The target is a bacterial coenzyme Q-binding protein COQ10 START domain-containing protein.

Target sequence: MAKAEYSQTVDVPLEKFFDTIVGYENYPQFVEGCKKVEVERKAAGHAVVKYHVSMMKDLWYRLEQTEDRASGKMSWKLIDSDTLKSNVGEWTLKPGKNPNQTDIDYKLDIEFNIPVPGFILSKLVKGSLPAMVKSFEKFAKTGK

Starting nanobody binder, numbered sequentially along the chain: EVQLVESGGGLVQAGGSLRLSCVASGITIGNYLMAWYRQPPGNERDWVATIYKDDKFYADSVKGRFTVSRDNAKNTLYLQMNSLEPEDTATYYCWDFRFDIWGQGTLVTVSS

Structure prediction before any mutation:
Amino acid sequence: MAKAEYSQTVDVPLEKFFDTIVGYENYPQFVEGCKKVEVERKAAGHAVVKYHVSMMKDLWYRLEQTEDRASGKMSWKLIDSDTLKSNVGEWTLKPGKNPNQTDIDYKLDIEFNIPVPGFILSKLVKGSLPAMVKSFEKFAKTGK
Amino acid sequence: EVQLVESGGGLVQAGGSLRLSCVASGITIGNYLMAWYRQPPGNERDWVATIYKDDKFYADSVKGRFTVSRDNAKNTLYLQMNSLEPEDTATYYCWDFRFDIWGQGTLVTVSS
């Protein structure tokens, strides 16, 4: 079981950053290791997204995404995967000190269906979060 | 076909040293995540050490005494075991994350 949490202020208005995190179809353009996504919109604020990623190996997982714009939260849980036993997490967005900034909190709890000590995976995953958040911020600003 | 084959186990006196080898075939060890585990007689398999790229991690019980390393030219993962204790007696296994495969194991017996 790998757990990671990361907090940062980004220089993007809240609604624009929220649009970026729920724009799953765009992830292959800017999310490191994300090869392909397949998005199925169920109802307002609910999507099933299948991600094909290359991290420590090629793998896929399918997540049930819940988008709560009123609270600034997007959360997920695992439907199925070829490698993951669980994948639960959330973005929490709050207004920053000014209208052009957003305070974000990112939480992730994943488990592989293979015996690896959770603290090792947590360290490796946590180390990747600052770069991931920067890639979202850059895409929100530039579309690239 | 992907295989991992451990070797280098044996009987050693407490305080002694051994170097275990895990030769991979059918895959390139590269910079991918691999690990050593051990199963003491009559017990569950315990984690010993992990290597990923340049990062190395060790169980508290072996930290400072054991070193994991690899030689990509020989496609081999190593575990250098120093200052061996009777509690290190176990069958040692090499494991690859990508394919979730184990070697057959190599027995290490540390006598007092």
């Amino acid at each position: 079981m790998a757990k990671a949490e990361y907090s940062q202020t980004v220089d993007v208005p809240l609604e624009k950053f929220f649009d970026t995190i729920v724009g799953y179809e765009n992830y292959p353009q800017f999310v490191e290791g994300c090869k392909k996504v397949e998005v199925e919109r169920k109802a307002a604020g609910h999507a099933v997204v299948k991600y094909h990623v290359s991290m420590m190996k090629d793998l896929w997982y399918r997540l049930e995404q819940t988008e709560d714009r009123a609270s600034g939260k997007m959360s997920w849980k695992l439907i199925d995967s070829d490698t993951l036993k669980s994948n639960v997490g959330e973005w929490t967005l709050k207004p920053g000190k000014n209208p052009n900034q957003t305070d974000i909190d990112y939480k992730l709890d994943i488990e592989f269906n293979i015996p690896v000590p959770g603290f090792i995976l947590s360290k490796l995953v946590k180390g990747s979060l600052p770069a991931m958040v920067k890639s979202f911020e850059k895409f929100a600003k530039t579309g690239k | 076909e992907v295989q991992l084959v451990e070797s280098g186990g044996g009987l050693v006196q407490a305080g002694g040293s051994l170097r275990l080898s895990c030769v991979a075939s059918g895959i390139t060890i590269g910079n991918y995540l691999m690990a050593w585990y051990r199963q003491p007689p009559g017990n569950e398999r315990d984690w010993v050490a992990t290597i990923y790229k340049d990062d190395k991690f060790y169980a508290d019980s072996v930290k400072g005494r054991f070193t994991v390393s690899r030689d990509n030219a020989k496609n081999t993962l190593y575990l250098q075991m120093n200052s061996l204790e009777p509690e290190d007696t176990a069958t040692y296994y090499c494991w690859d994350f990508r394919f979730d495969i184990w070697g057959q194991g190599t027995l290490v017996t540390v006598s007092s």

All structures and effects on binding here are computed predictions, not measurements.

## Design 1

Is L33P/F97L/R98Y an upgrade on the starting binder?

Result: No, a predicted downgrade. Originally, binder L33 in CDR1 grazes target M56. In CDR3, F97 rests against target M56, K57, F112, I114 and V116, while R98 forms a backbone hydrogen bond with target K57. The mutant cannot be placed reliably, so contacts cannot explain the loss. The starting binder remains the current lead.

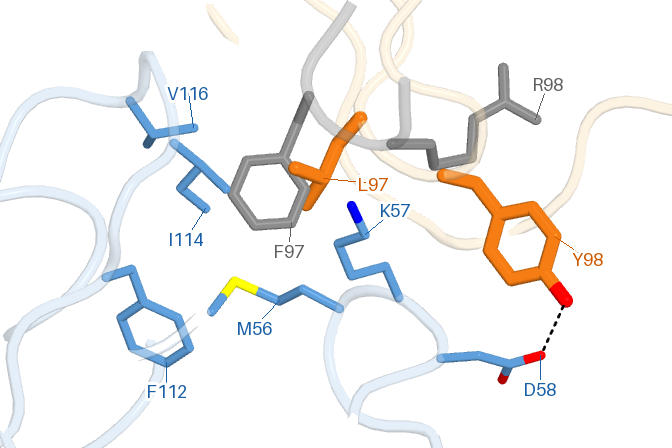
F97L/R98Y near target M56, K57 and I114, with old side chains gray, new ones orange and target residues blue. Throughout, dashed lines are the polar contacts of just the one model drawn; some don't hold up in repeat predictions, and the text doesn't count them.

## Design 2

Statement: Y52F/F57V/R98W would impair recognition of the target. True?

Result: True, predicted recognition is greatly impaired. In the current lead, two CDR2 rings cover a largely hydrophobic surface: Y52 meets target M56 and L124, and F57 meets target I120 and K123. The mutant has no dependable binding geometry, and no single mutation can be blamed.

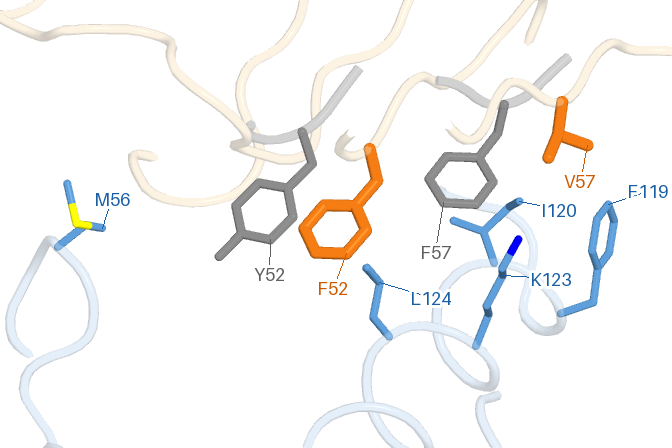
F57V/Y52F near target M56, I120, K123 and L124.

## Design 3

Does F97L alone strengthen binding to the target?

Result: Yes, predicted binding is much stronger. Leucine keeps target M56, K57 and I114 but gives up F112 and V116. Binder W95 and D100 lose target I114, and binder R98 loses its hydrogen bond, while binder Y52 gains one to the backbone of target M55.

A smaller hydrophobic side chain may let the binder settle more comfortably, despite the lost contacts. F97L becomes the current lead, and design 1's loss seems to involve its other mutations.

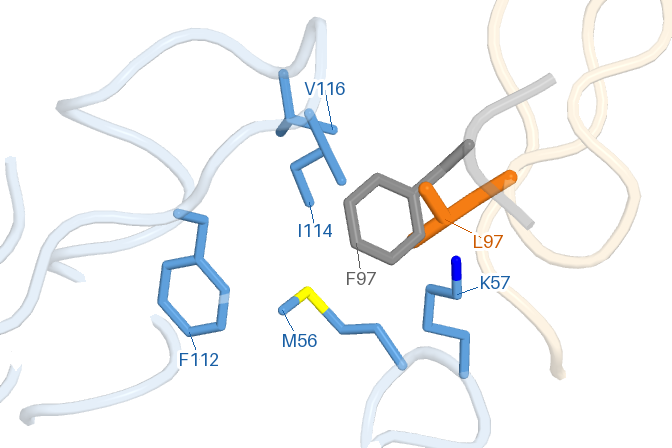
F97L beside target M56, K57, F112, I114 and V116.

## Design 4

Is F57M/W95V/L97E an upgrade?

Result: No, a large predicted downgrade. In the current lead, binder F57 covers target I120, K123 and L124, W95 in CDR3 covers target P115 and V116, and L97 covers target M56, K57 and I114. No reliable complex emerges for the mutant. Removing two rings and putting a charge beside hydrophobic residues could each be costly.

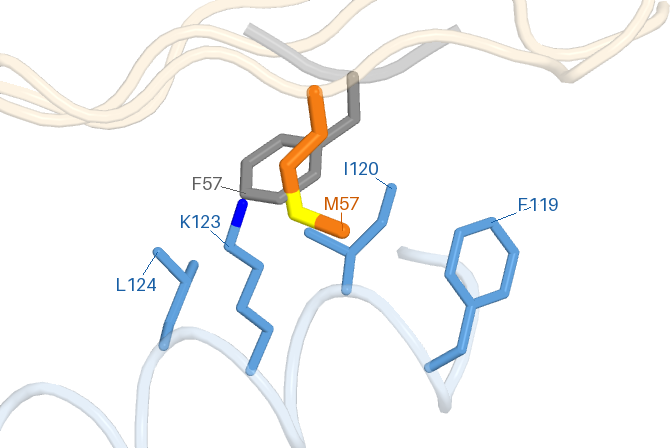
F57M near target F119, I120, K123 and L124.

## Design 5

Statement: Y32I/L33Y/L97Y would impair recognition of the target. True?

Result: True, predicted recognition suffers badly. Binder position 32 loses its faint contact with target M56, while Y33 keeps M56 and adds target V116. Binder Y97 meets the same residues as leucine, but binder Y52's hydrogen bond to target M55 disappears. That bond is also absent with F97, hinting that a ring here shifts the fit, though this design does not isolate the cause.

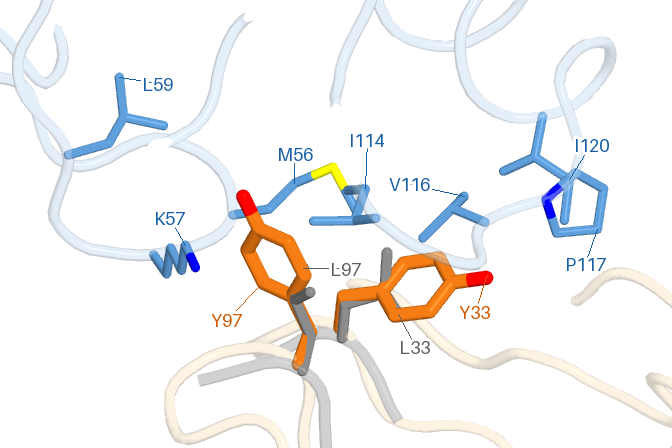
L97Y/L33Y near target M56, K57, I114 and V116.

## Design 6

Does D55L strengthen binding to the target?

Result: Yes, it strengthens predicted binding. Binder position 55 in CDR2 only brushes target L124, before and after, so the contacts show no clear cause. Leucine may simply be a better neighbour for this hydrophobic residue than charged aspartate, which prefers water. D55L joins F97L in the current lead.

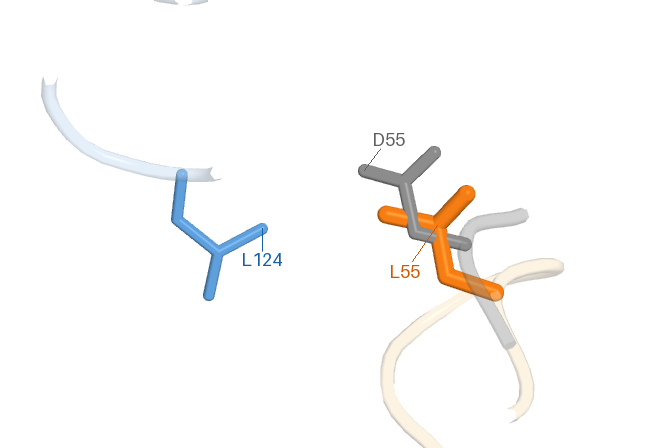
D55L beside target L124.

## Design 7

Is F57P an upgrade?

Result: No, a steep predicted downgrade. Binder F57 spans I120 and K123 on a target helix, whereas proline reaches only I120. A broad ring can lie against both isoleucine and the hydrocarbon stem of lysine. Proline probably lacks that reach, and may also distort the backbone.

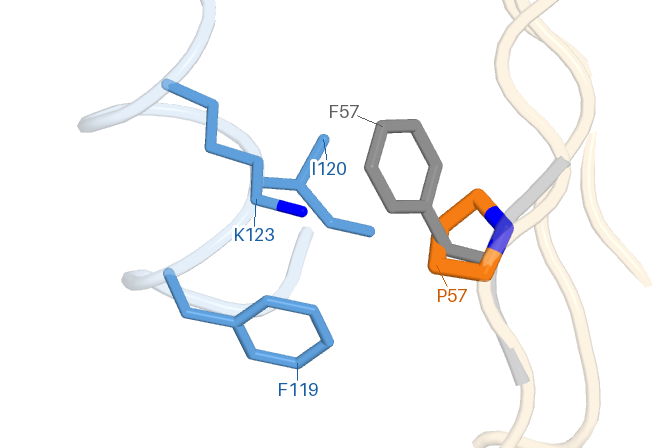
F57P near target F119, I120 and K123.

## Design 8

Statement: L33Q would impair recognition of the target. True?

Result: True, predicted recognition is severely impaired. Binder L33 sits against target M56 and V116, but glutamine only skims these and L124. Its polar amide probably finds little to hydrogen-bond with among these hydrophobic side chains.

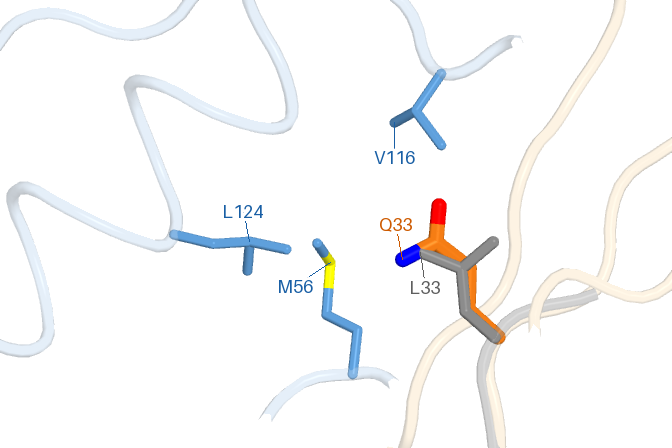
L33Q near target M56, V116 and L124.

## Design 9

Does L97A strengthen binding to the target?

Result: No, predicted binding gets weaker. Alanine loses target I114 and barely reaches target M56 and K57. Binder F57, W95 and W102 pick up target L124, I114 and P115, respectively, without making up the difference. Since leucine beats both phenylalanine and alanine, this site appears to prefer an intermediate size.

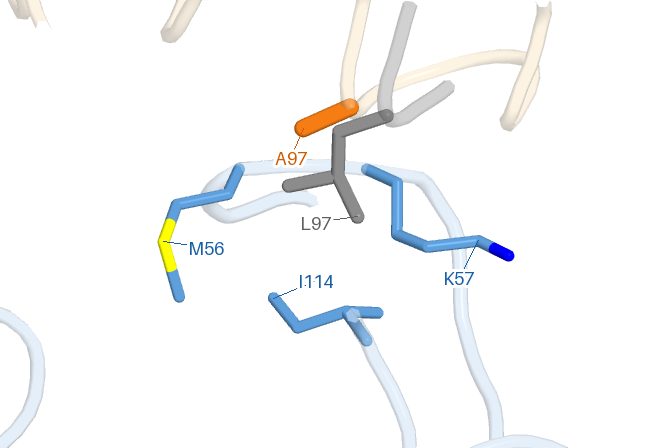
L97A beside target M56, K57 and I114.

## Design 10

Is Y32N/K56L/F99Y an upgrade?

Result: Yes, a predicted upgrade. Binder Y32 in CDR1 only grazes target M56, and asparagine makes no lasting contact. Binder positions 56 in CDR2 and 99 in CDR3 have no consistent target contact before or after. The contacts do not explain the gain, and no one mutation can take the credit. All three join the current lead.

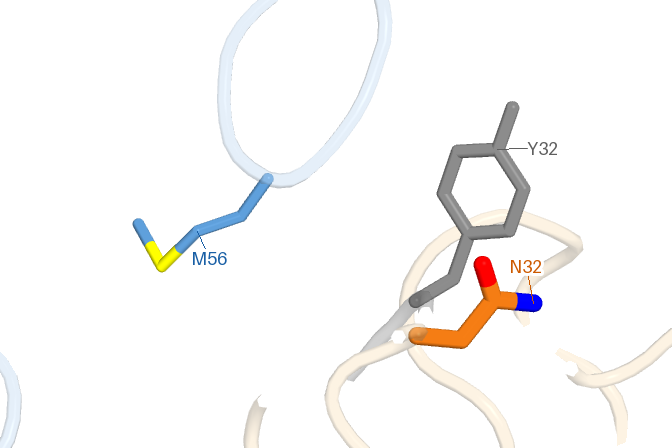
Y32N near target M56.

## Design 11

Statement: L33V/T50F/F57L would impair recognition of the target. True?

Result: True, predicted recognition falls sharply. Binder position 33 trades target V116 for M56, and position 50 in CDR2 meets target I120 with either side chain. Binder L57 keeps I120 but loses target K123. This echoes F57P, although the other two mutations may contribute.

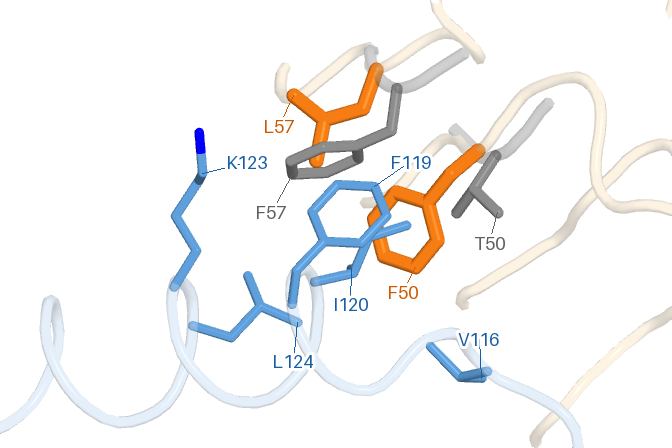
F57L/T50F near target V116, I120 and K123.

## Design 12

Does L33N strengthen binding to the target?

Result: No, binding is predicted to weaken. Binder L33 rests on target V116, whereas asparagine merely brushes target M56. As with glutamine, an amide seems a poor match for this hydrophobic patch.

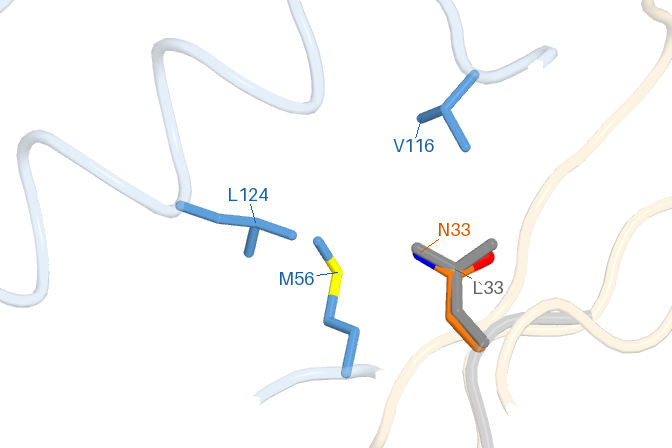
L33N near target M56, V116 and L124.

## Design 13

Is F57I/W95L/L97V an upgrade?

Result: No, a major predicted downgrade. Binder I57 keeps target K123 but loses I120. Binder L95 loses target V116 and hardly reaches P115, while V97 exchanges target M56 for V116 and keeps I114. New contacts from binder L55 to target L124 and binder R98 to target K57 do not compensate. Shrinking three side chains together probably leaves the interface underfilled.

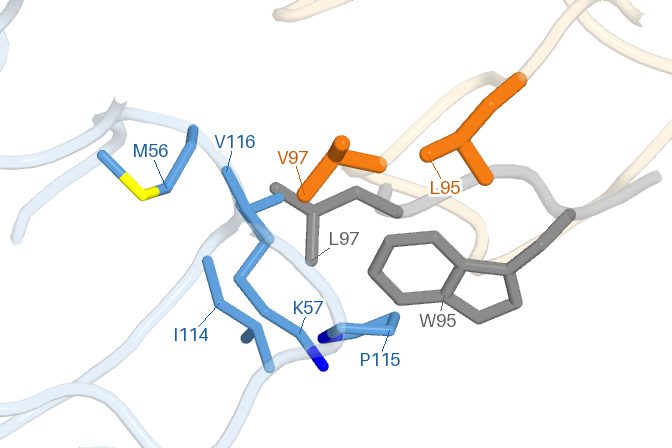
L97V/W95L near target M56, I114, P115 and V116.

## Design 14

Statement: R98F would impair recognition of the target. True?

Result: Not true; predicted recognition stays steady. Binder R98 lightly skirts target S54 through D58, while phenylalanine settles against K57 and D58. Closer packing may be offset by losing a positive charge near the aspartate, or the position may matter little. The current lead keeps R98.

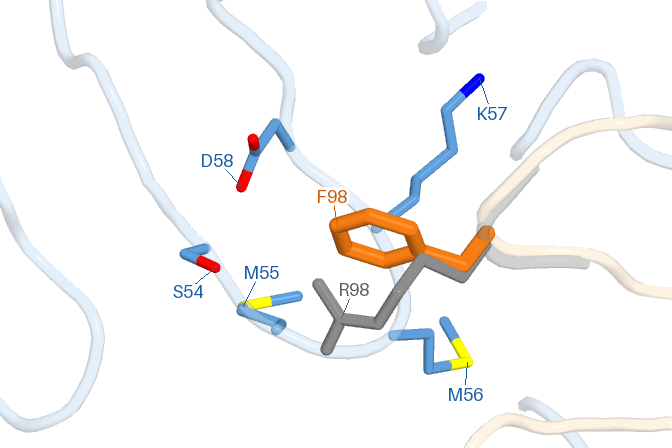
R98F beside target S54, M55, M56, K57 and D58.

## Design 15

Does F57L alone strengthen binding to the target?

Result: No, predicted binding gets much weaker. Leucine holds target I120 but loses K123, and binder L55 taking up K123 does not repair the damage. This mutation could by itself account for design 11's decline. Hydrophobicity alone seems insufficient here: the breadth of the ring probably matters.

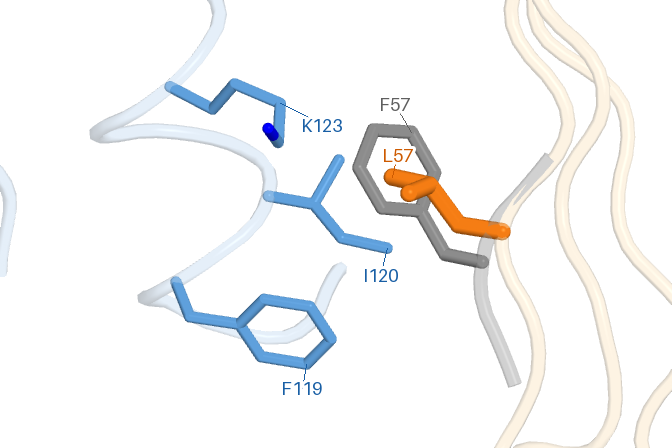
F57L near target F119, I120 and K123.

## Design 16

Is T50V an upgrade?

Result: No, more of a predicted sidegrade. Threonine and valine have similar shapes, and both lie against target I120. Replacing the hydroxyl with a methyl makes little difference, suggesting the hydroxyl is not essential. The current lead keeps T50.

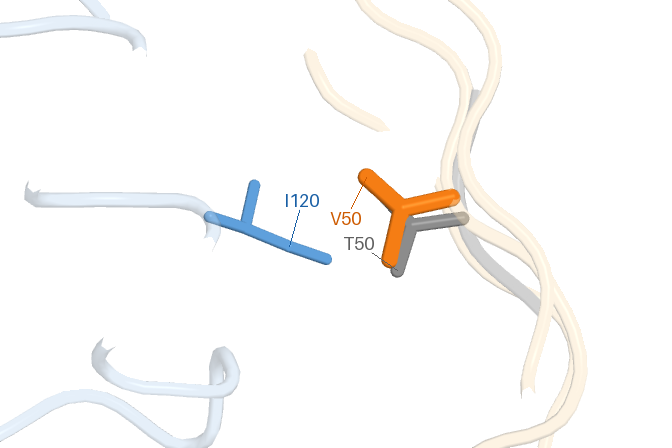
T50V beside target I120.

## Design 17

Statement: Y52F/L55I/R98F would impair recognition of the target. True?

Result: True, recognition is predicted to be impaired. Binder F52 still meets target M56 and L124, I55 still grazes target L124, and F98 again lies against target K57 and D58. Because R98F is neutral alone, suspicion falls on the missing tyrosine hydroxyl or the altered branching at binder position 55. The contacts do not distinguish them.

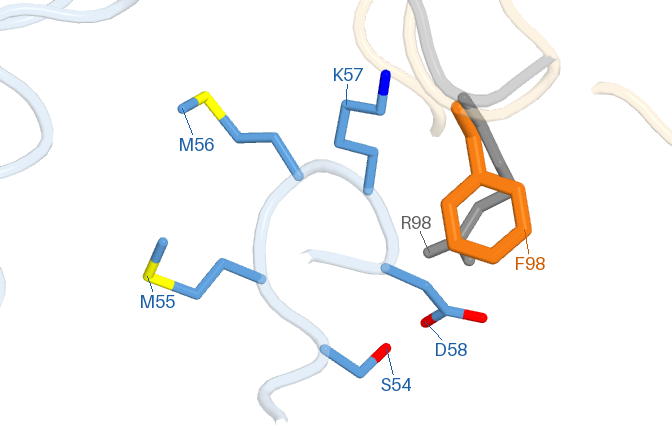
R98F near target K57 and D58.

## Design 18

Does L33F strengthen binding to the target?

Result: No, predicted binding stays about the same. Phenylalanine keeps target V116 and adds M56 and I120, yet the wider contact brings no gain. Given the losses with both amides, hydrophobic character seems to matter more here than extra bulk. The current lead keeps L33.

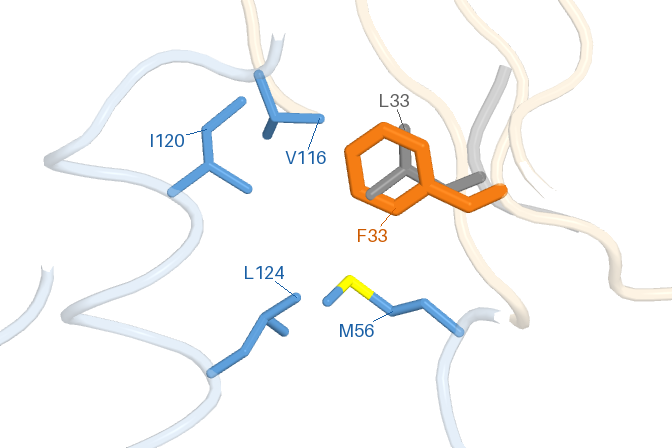
L33F near target M56, V116, I120 and L124.

## What the target wants

The best binder is design 10, carrying Y32N/D55L/K56L/F97L/F99Y. It is predicted to bind much better than the starting binder, with a confidently modelled interface.

Final sequence: EVQLVESGGGLVQAGGSLRLSCVASGITIGNNLMAWYRQPPGNERDWVATIYKDLLFYADSVKGRFTVSRDNAKNTLYLQMNSLEPEDTATYYCWDLRYDIWGQGTLVTVSS

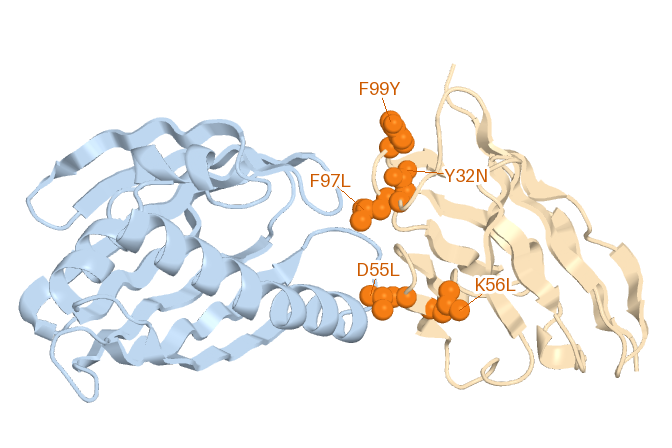
The whole final complex, with the target pale blue, the binder pale orange and side chains that differ from the start as orange spheres.

The predictions favor hydrophobic coverage of the target's M56 loop, its I114–P117 loop and the helix bearing F119, I120, K123 and L124. On the binder, they favor phenylalanine at 57 to span target I120 and K123, medium-sized leucine at 97 against target M56 and I114, and leucine or phenylalanine at 33 against target V116. At the edge, leucine is preferred to aspartate at 55. Position 50 accepts threonine or valine, and 98 accepts arginine or phenylalanine.

Binder Y52 on target M56 and L124, and W95 on target P115 and V116, look worth keeping, though they are changed only in combinations. Two framework residues also support the modelled interface but go untested: binder Y37 hydrogen-bonds to the backbone of target P115, and W47 covers target P117, F119 and I120.

The predictions argue against replacing the binder's ring at 57 with an aliphatic side chain, placing an amide at 33, or using phenylalanine or alanine at 97. They favor a good fit at these positions over simply adding contacts.